The binder covers a patch of β-strands and neighbouring loops on a bacterial biotin/lipoyl attachment domain-containing protein. The surface is rich in arginine, interspersed with acidic residues and a little exposed hydrocarbon.

Target: MMDVAVPADVWQDVEPGTEALVEAWLVKEGDRVKAGQVLAKVVIIKANVELTAPAAGVVDRILVAAEETFKAGQPLVRLRPTG

The starting design is an antibody Fv: VH: EVQLQESGPSLVKPSQTLSLTCSVTGDSVTNGIWSWIRKFPGNKLEYMGYILDDGDAYYHPSLKSRISITRDTSKNQYYLQLNSVTTEDTATYYCASYFLDVWGAGTTVTVSS VL: DIVLTQSPATLSVTPGDSVSLSCRASQSVRDELHWYQQKSHESPRLLIKYVDELVSGIPSRFSGSGSGTDFTLSINSVETEDFGMYFCQQDDEEPSTFGGGTKLEIK

Predicted structure:
């Protein structure tokens, strides 16, 4: 199983401890995804960021629901890699 | 409501191929990911493998050389084939949904001369 | 392969007792730990997913806890229908594996 988080470089100019928001999930648990597929839309200090799949796989578990907040490095979704 | 039911022979001779069918009702076999699990005498469970919604399958490494999981979308069924069986393949075989929240009733297969 | 060790192998109790069943993993499985019940001549039944998420339709006397390598299934006030086998399963790393089970039996 692979945890997926917003890449660290997206946070480089963000004050430590800042929380971001999951605006919406574009996939659900059990969905098959491709590498680079957009999984969710998130908001970090009014910037819109797309969370993408690092590899092809199956969505195992959504760890942070839509309209919930998260911190840098926090996993948002877990994938079962396929391929 | 999704329901799963195994079918196939209850007795298979050593060195032969074990072939089982899982009939899926209440959903399309193409709308999910489907598993085979077996339970040996002595209550040992083994996850055998699964088939994806596009027909690709993934297998337990110890079985990879002799297992095949396939499907027939027109019959809404998926299948287990286990080649070169021995008495150690004697078990109750279950089909189940990907998250293992729906299980078939199980079918007991004995491998014996 | 990740080995799941369940203890005790057999647990003899009287209805109304509260019990805890242990599952230990040979390495961290994070929260990818699930619990199943299997009664005689029945299929396994998912009780708890992801350590502590009670499945819809499962009585609230069942609960789960733990993290990483050490996990517990608890039954508060065992009922006669609860006797049978209990298995843990990890799905963090392929192949998915099951524990050897705990038999819950009447004393």
């Amino acid at each position: 199983m692979m945890d997926v988080a917003v890449p660290a470089d997206v946070w480089q100019d963000v004050e430590p401890g800042t929380e971001a928001l999951v605006e919406a999930w574009l996939v659900k648990e059990g969905d098959r995804v491709k590498a680079g597929q957009v999984l969710a839309k998130v908001v970090i200090i009014k910037a819109n960021v797309e969370l993408t799949a690092p590899a092809a796989g199956v969505v195992d578990r959504i760890l942070v629901a839509a309209e919930e907040t998260f911190k840098a490095g926090q996993p948002l979704v877990r994938l079962r890699p396929t391929g | 409501e999704v329901q799963l039911q195994e079918s196939g022979p209850s007795l298979v001779k050593p060195s032969q191929t074990l072939s089982l069918t899982c009939s899926v009702t209440g959903d399309s076999v193409t709308n999910g990911i489907w598993s085979w699990i077996r339970k040996f005498p002595g209550n040992k469970l083994e996850y055998m493998g699964y088939i994806l919604d596009d027909g690709d399958a993934y297998y337990h490494p110890s079985l990879k050389s002799r297992i095949s999981i396939t499907r027939d979308t027109s019959k809404n069924q998926y299948y287990l084939q286990l080649n070169s069986v021995t008495t150690e393949d004697t078990a109750t075989y279950y089909c189940a949904s990907y998250f293992l929240d729906v299980w078939g009733a199980g079918t007991t297969v004995t491998v014996s001369s | 392969d990740i080995v799941l060790t369940q203890s005790p192998a057999t647990l003899s109790v009287t209805p109304g007792d509260s019990v805890s069943l242990s599952c230990r993993a040979s390495q961290s499985v994070r929260d990818e730990l699930h619990w199943y019940q299997q009664k005689s001549h029945e299929s396994p039944r998912l009780l708890i997913k992801y350590v502590d998420e009670l499945v819809s339709g499962i009585p609230s006397r069942f609960s789960g806890s733990g993290s990483g390598t050490d996990f517990t299934l608890s039954i508060n006030s065992v009922e006669t229908e609860d006797f049978g086998m209990y298995f843990c399963q990890q799905d963090d790393e392929e192949p998915s594996t099951f524990g050897g089970g705990t038999k819950l039996e009447i004393k």

All structures and binding changes here are computed predictions, not experimental observations. Numbering runs sequentially along each chain rather than by an antibody scheme. Binder residues carry HC (heavy chain) or LC (light chain), and unprefixed residues are the target's. Each variant is built on and compared with the incumbent, the best design so far.

## Variant 1: LC R30E

In complex with the target, the LC R30E variant is predicted to be affinity-neutral. In CDR-L1, LC R30 forms a salt bridge with D3 and hydrogen-bonds to the M1 backbone, but lies near the like-charged R78. Glutamate makes no stable contact, so lost attraction and relieved repulsion may roughly cancel. The starting design stays.

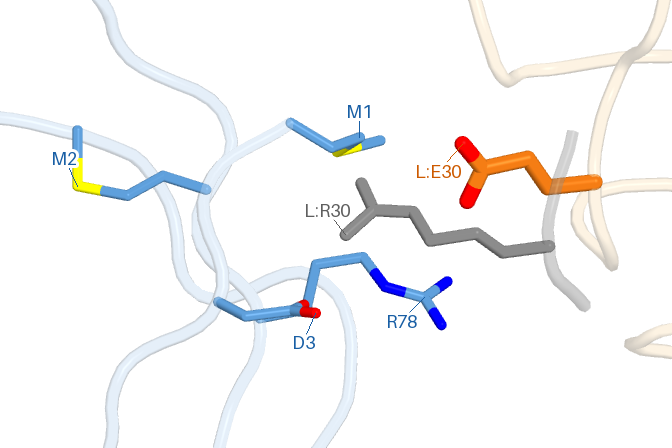
LC R30E near target M1, D3 and R78, with the old side chain gray, the new one orange and target residues blue. Only one of the repeated predictions is pictured each time, with dashes for its possible hydrogen bonds; the text follows the consensus of the predictions, so the two can differ.

## Variant 2: HC Y98E

Adding HC Y98E should weaken binding, according to the model. This CDR-H3 tyrosine lies against V58 and R80 and hydrogen-bonds to the latter. Glutamate only grazes G30 and V58, and neighbouring HC F99 loses its hold on E29 and G30. A carboxylate seems a poor replacement for a ring beside valine, and it is dropped.

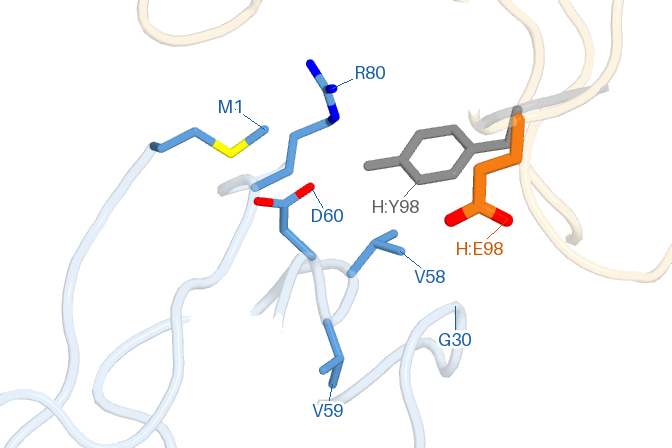
HC Y98E with target G30, V58 and R80.

## Variant 3: HC Y98V and LC D92S

When HC Y98V and LC D92S enter the incumbent, predicted binding weakens. Valine, probably too short, makes none of the tyrosine's contacts. In CDR-L3, serine only brushes M1, where aspartate made a backbone-to-backbone hydrogen bond. The LC E94 salt bridge to R80 also goes. Either substitution could be responsible, and neither is kept.

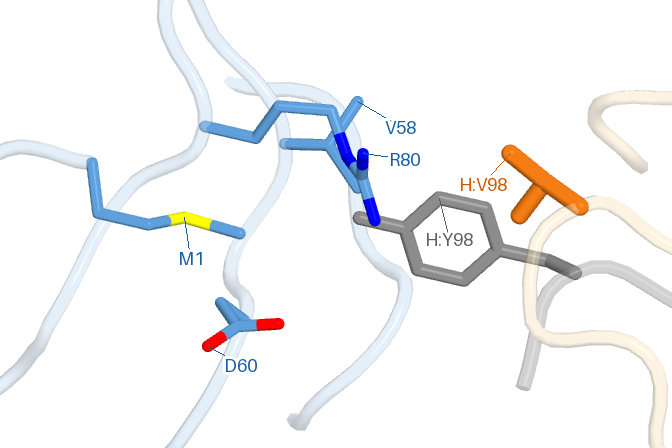
HC Y98V with target V58, D60 and R80.

## Variant 4: HC L52Y

Once HC L52Y is introduced, the Fv becomes a tighter binder in the model. The CDR-H2 leucine rests on R32 and T82; tyrosine keeps both and also reaches V58. Its broad ring plausibly covers this surface better, outweighing the loss of a few contacts elsewhere, including HC Y98's packing against R80. This becomes the incumbent.

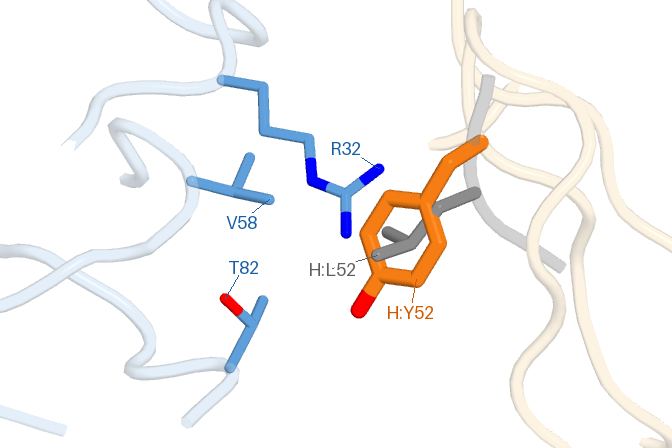
HC L52Y with target R32, V58 and T82.

## Variant 5: LC D92E

The LC D92E variant is predicted to enhance affinity. In the incumbent, the aspartate only skims M1 and R80, whereas glutamate packs against M1. No salt bridge appears, so the benefit probably comes from the reach of the extra methylene. The substitution is carried forward.

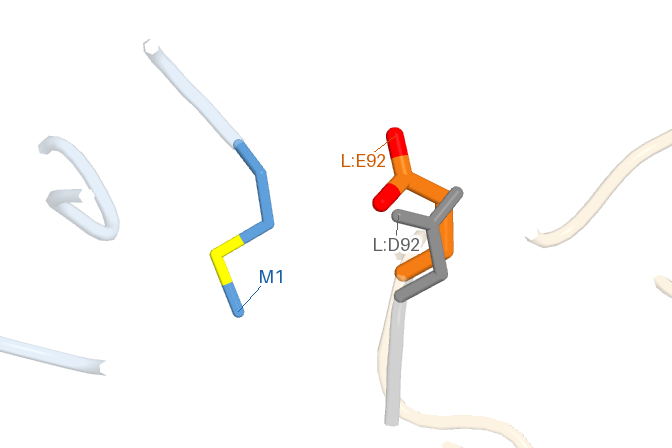
LC D92E beside target M1.

## Variant 6: HC D53P and LC L33V

Adding HC D53P and LC L33V is expected to make binding much weaker. Proline removes a CDR-H2 salt bridge to R32, although HC D56 forms one instead. Neither leucine nor valine at LC 33 has a lasting target contact, so the contacts hardly explain so large a loss. The incumbent stands.

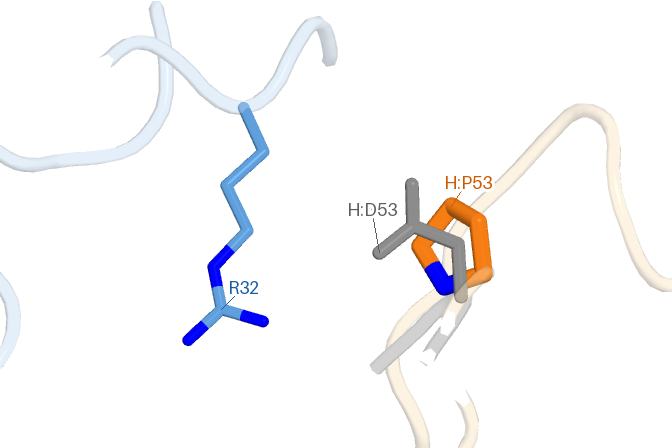
HC D53P beside target R32.

## Variant 7: HC D53P

When HC D53P alone is introduced, modelled binding weakens. Again HC D56 takes over the bridge to R32, apparently without fully compensating. The penalty is smaller than in variant 6, suggesting that LC L33V did harm of its own, perhaps through packing inside the Fv. The incumbent is unchanged.

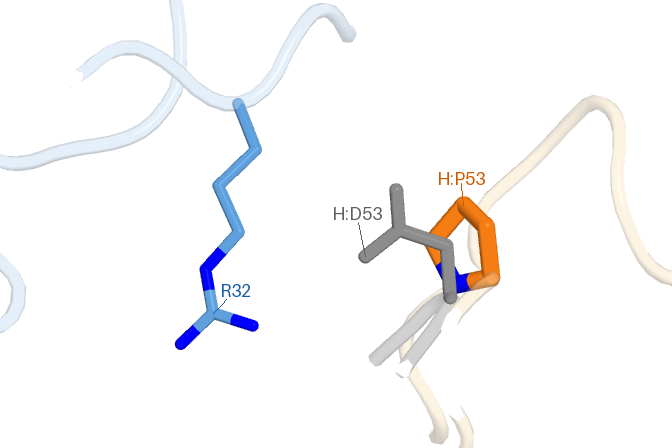
HC D53P, made alone, with target R32.

## Variant 8: HC D54I

With HC D54I, the Fv becomes a weaker binder in the prediction. The aspartate supplies another salt bridge to R32, while isoleucine cannot pair with the charge and finds nothing to rest on. Contacts gained elsewhere, with R80 and M1, do not appear to make up for it. Isoleucine is discarded.

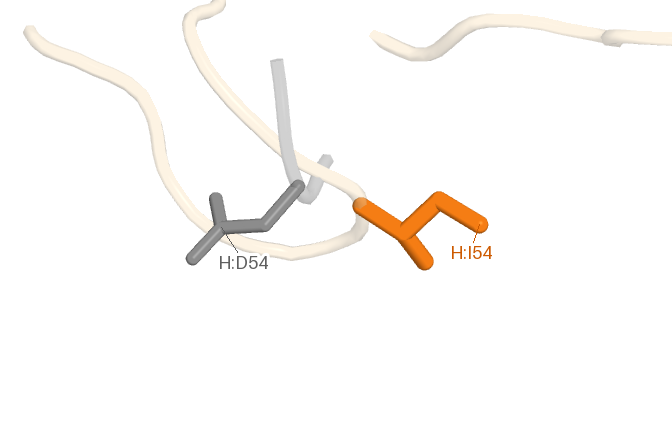
HC D54I, with the old binder laid onto the new pose and no target residue close enough to draw.

## Variant 9: HC D53P and HC D54E

Together, HC D53P and HC D54E are predicted to enhance affinity. Proline again gives up its salt bridge, leaving HC E54 and HC D56 paired with R32. Since proline alone was unfavorable, glutamate makes the difference in this background, perhaps because its longer arm meets R32 more easily from the altered loop. It is not tested without proline. Both substitutions join the incumbent.

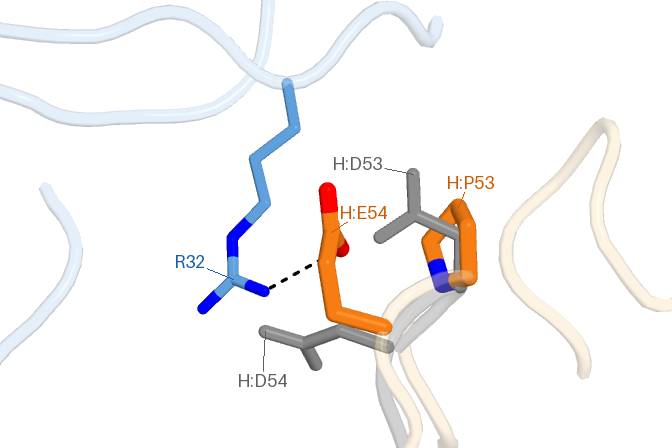
HC D54E and HC D53P with target R32.

## Variant 10: HC Y98R and LC D31M

Adding HC Y98R and LC D31M should, by prediction, make binding far weaker. Arginine trades the tyrosine's packing on V58 for a salt bridge to D60, but comes close to the positive R61. Methionine abandons the aspartate's bridges to both R61 and R78. The pose shifts, pulling HC Y52 off R32 and T82. Both changes plausibly mismatch this basic surface, and the pair is rejected.

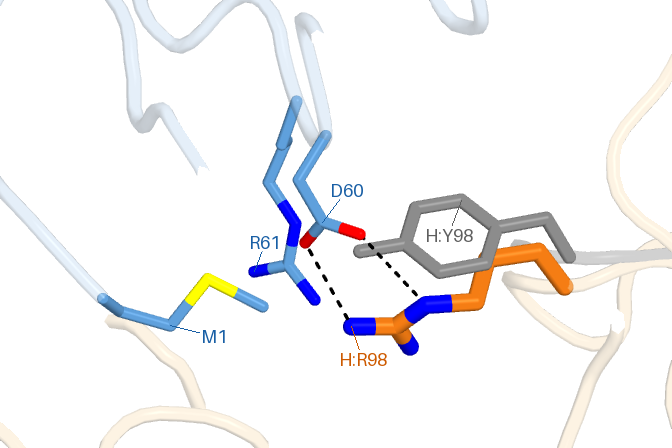
HC Y98R with target D60 and R61, the old binder laid onto the new pose.

## Variant 11: HC I33W and LC D91M

When HC I33W and LC D91M are introduced, predicted binding falls sharply. In the incumbent, the CDR-H1 isoleucine sits against V58, and LC D91 holds R80 by a salt bridge and a backbone hydrogen bond, despite lying near the acidic D60. The variant has no reliable docking geometry, so crowding by tryptophan and loss of the charge pair are only conjectures. Neither is retained.

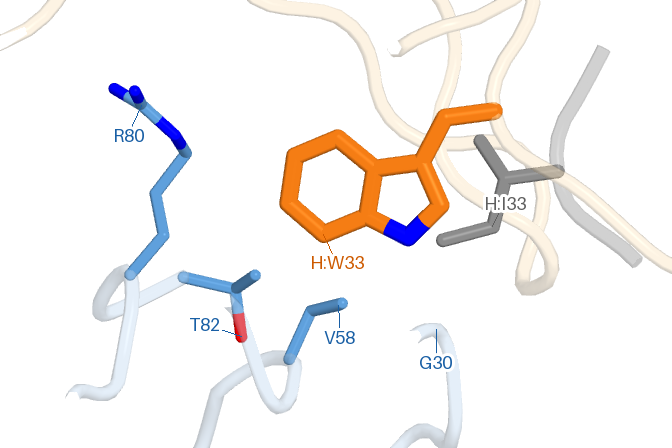
HC I33W with target G30, V58 and R80.

## Variant 12: HC Y52D and LC D31Q

Once HC Y52D and LC D31Q are in place, the Fv is expected to bind much more weakly. They remove the ring lying on R32 and T82 and the charge bridging R61 and R78. The complex cannot be modelled with confidence, and the two effects cannot be separated. The incumbent remains.

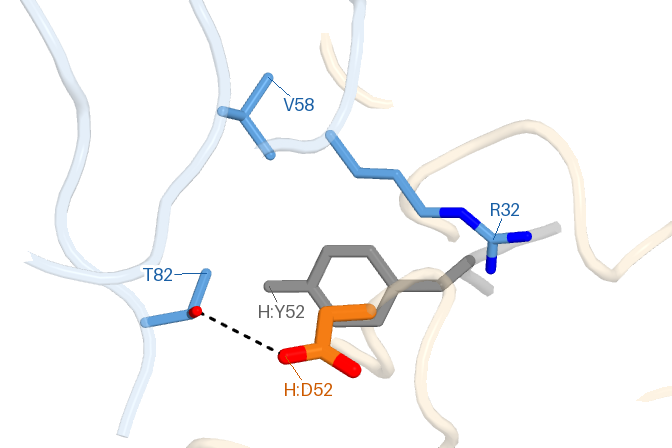
HC Y52D with target R32, V58 and T82.

## Variant 13: HC F99N and LC Y50W

The variant with HC F99N and LC Y50W is predicted to reduce affinity greatly. The phenylalanine spreads over E29, G30 and D60, while the small, polar asparagine engages none of them. In CDR-L2, tryptophan still leans on R61 but lacks the tyrosine's hydrogen bond to the D60 backbone. Either loss could matter, and both substitutions are dropped.

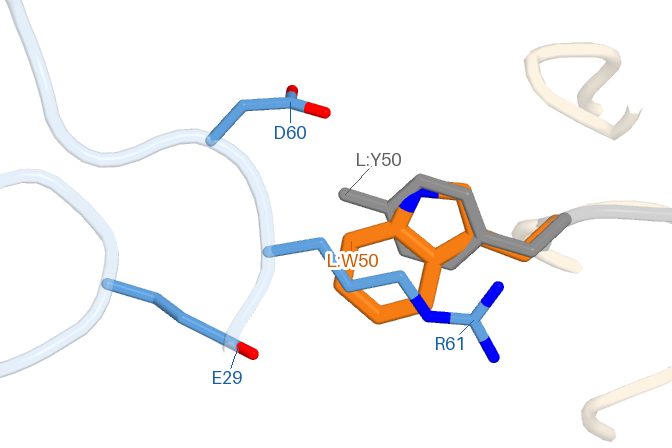
LC Y50W with target E29, D60 and R61.

## Variant 14: HC Y52F and HC E54D

Adding HC Y52F and HC E54D is expected to weaken binding. Phenylalanine stays on R32 but contacts V58 instead of T82, and aspartate keeps the R32 salt bridge. Aspartate next to proline was already unfavorable in variant 7, so the missing hydroxyl need not be the cause. The incumbent holds.

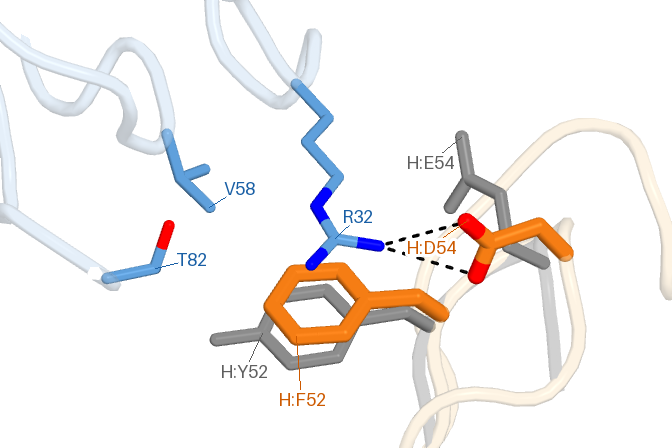
HC Y52F and HC E54D with target R32, V58 and T82.

## Variant 15: HC E54Y and HC F99P

When HC E54Y and HC F99P are introduced, modelled binding is greatly weakened. One removes a charge partner of R32; the other takes the ring off E29, G30 and D60 and may distort CDR-H3. No trustworthy pose emerges to show which matters more, and neither is adopted.

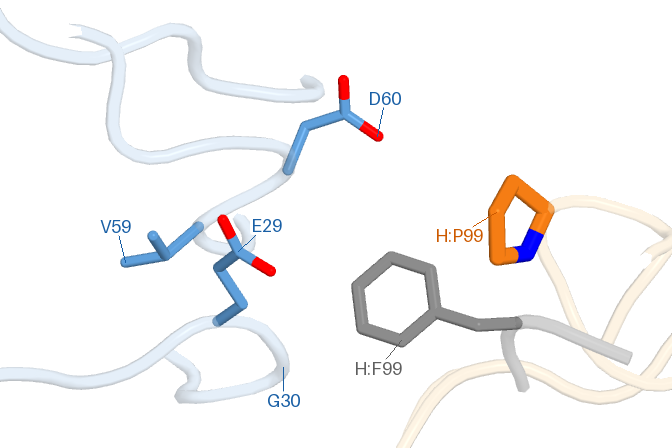
HC F99P with target E29, G30 and D60.

## Variant 16: HC Y52L

Once HC Y52L restores the original leucine, the Fv is a weaker predicted binder. Leucine touches R32 and T82 just as tyrosine does, but among several rearrangements the HC D56 bridge to R32 and HC F99's packing on D60 disappear. The ring may help seat the surrounding loops. In agreement with variant 4, tyrosine stays.

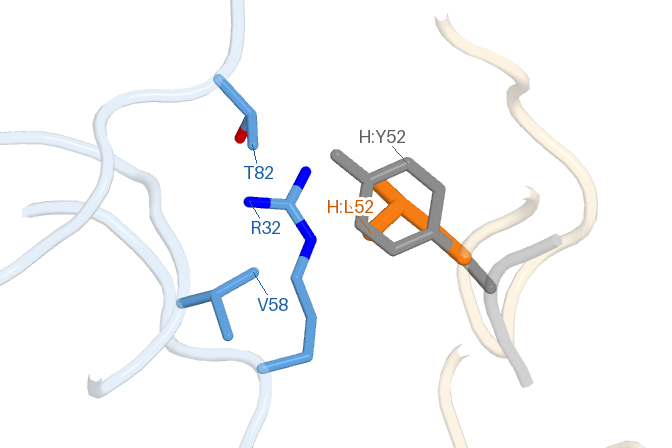
HC Y52L with target R32, V58 and T82.

## Variant 17: LC Y50L

The LC Y50L variant is predicted to lower affinity sharply. Leucine preserves the packing against R61 but has no hydroxyl to offer the D60 backbone. Hydrophobic contact alone seems insufficient here, and the incumbent is retained.

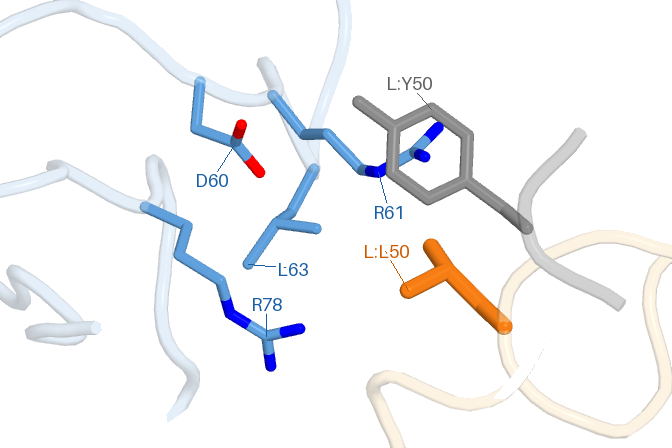
LC Y50L with target D60, R61 and R78.

## Variant 18: LC Y50N

Adding LC Y50N should make binding much weaker in the model. Asparagine both packs against R61 and hydrogen-bonds to it, yet it too misses the D60 backbone. Tyrosine apparently succeeds by holding a hydrogen-bond donor at the right distance on a rigid ring. The substitution is not kept.

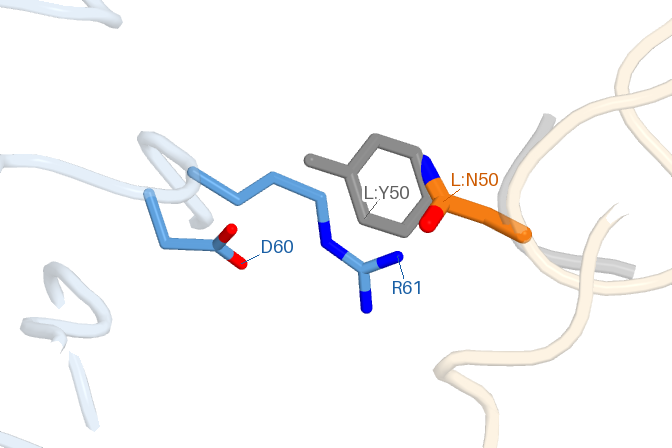
LC Y50N with target D60 and R61.

## What the target wants

The best design is variant 9, carrying HC L52Y, HC D53P, HC D54E and LC D92E. It has a confidently modelled interface and is predicted to bind far better than the start.

Its sequence: VH: EVQLQESGPSLVKPSQTLSLTCSVTGDSVTNGIWSWIRKFPGNKLEYMGYIYPEGDAYYHPSLKSRISITRDTSKNQYYLQLNSVTTEDTATYYCASYFLDVWGAGTTVTVSS VL: DIVLTQSPATLSVTPGDSVSLSCRASQSVRDELHWYQQKSHESPRLLIKYVDELVSGIPSRFSGSGSGTDFTLSINSVETEDFGMYFCQQDEEEPSTFGGGTKLEIK

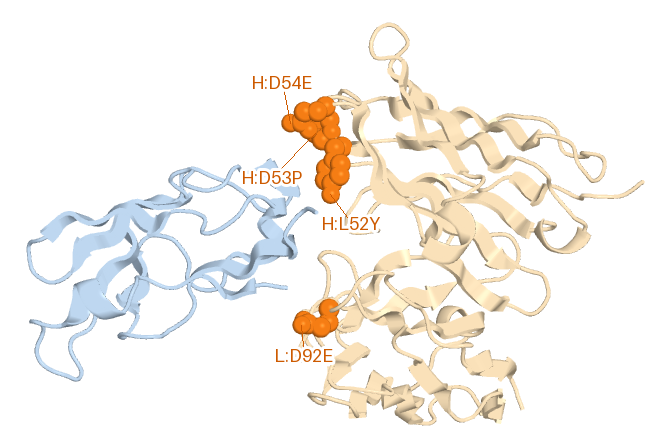
The final complex, with the target pale blue, the binder pale orange and side chains that differ from the start as orange spheres.

The predictions favor carboxylates facing the target's arginines: HC E54 and HC D56 at R32, LC D31 at R61 and R78, LC E53 at R61, LC E32 at R78, and LC D91 and LC E94 at R80. Length seems to matter too, with glutamate preferred to aspartate at HC 54, alongside HC P53, and at LC 92, against M1.

Among these charges they favor aromatic rings. Single substitutions support tyrosine at LC 50 for R61 and the D60 backbone, at HC 52 for R32 and T82, and at HC 98 for V58. The case for HC F99 and HC I33, as for LC D31 and LC D91, rests on paired substitutions and is less certain.

The model argues against stripping acids from the arginines, replacing the tyrosines with smaller side chains, and using HC D53P without HC D54E. Even a conservative change without target contact, such as LC L33V, appears costly, whereas LC 30 tolerates a reversal of charge.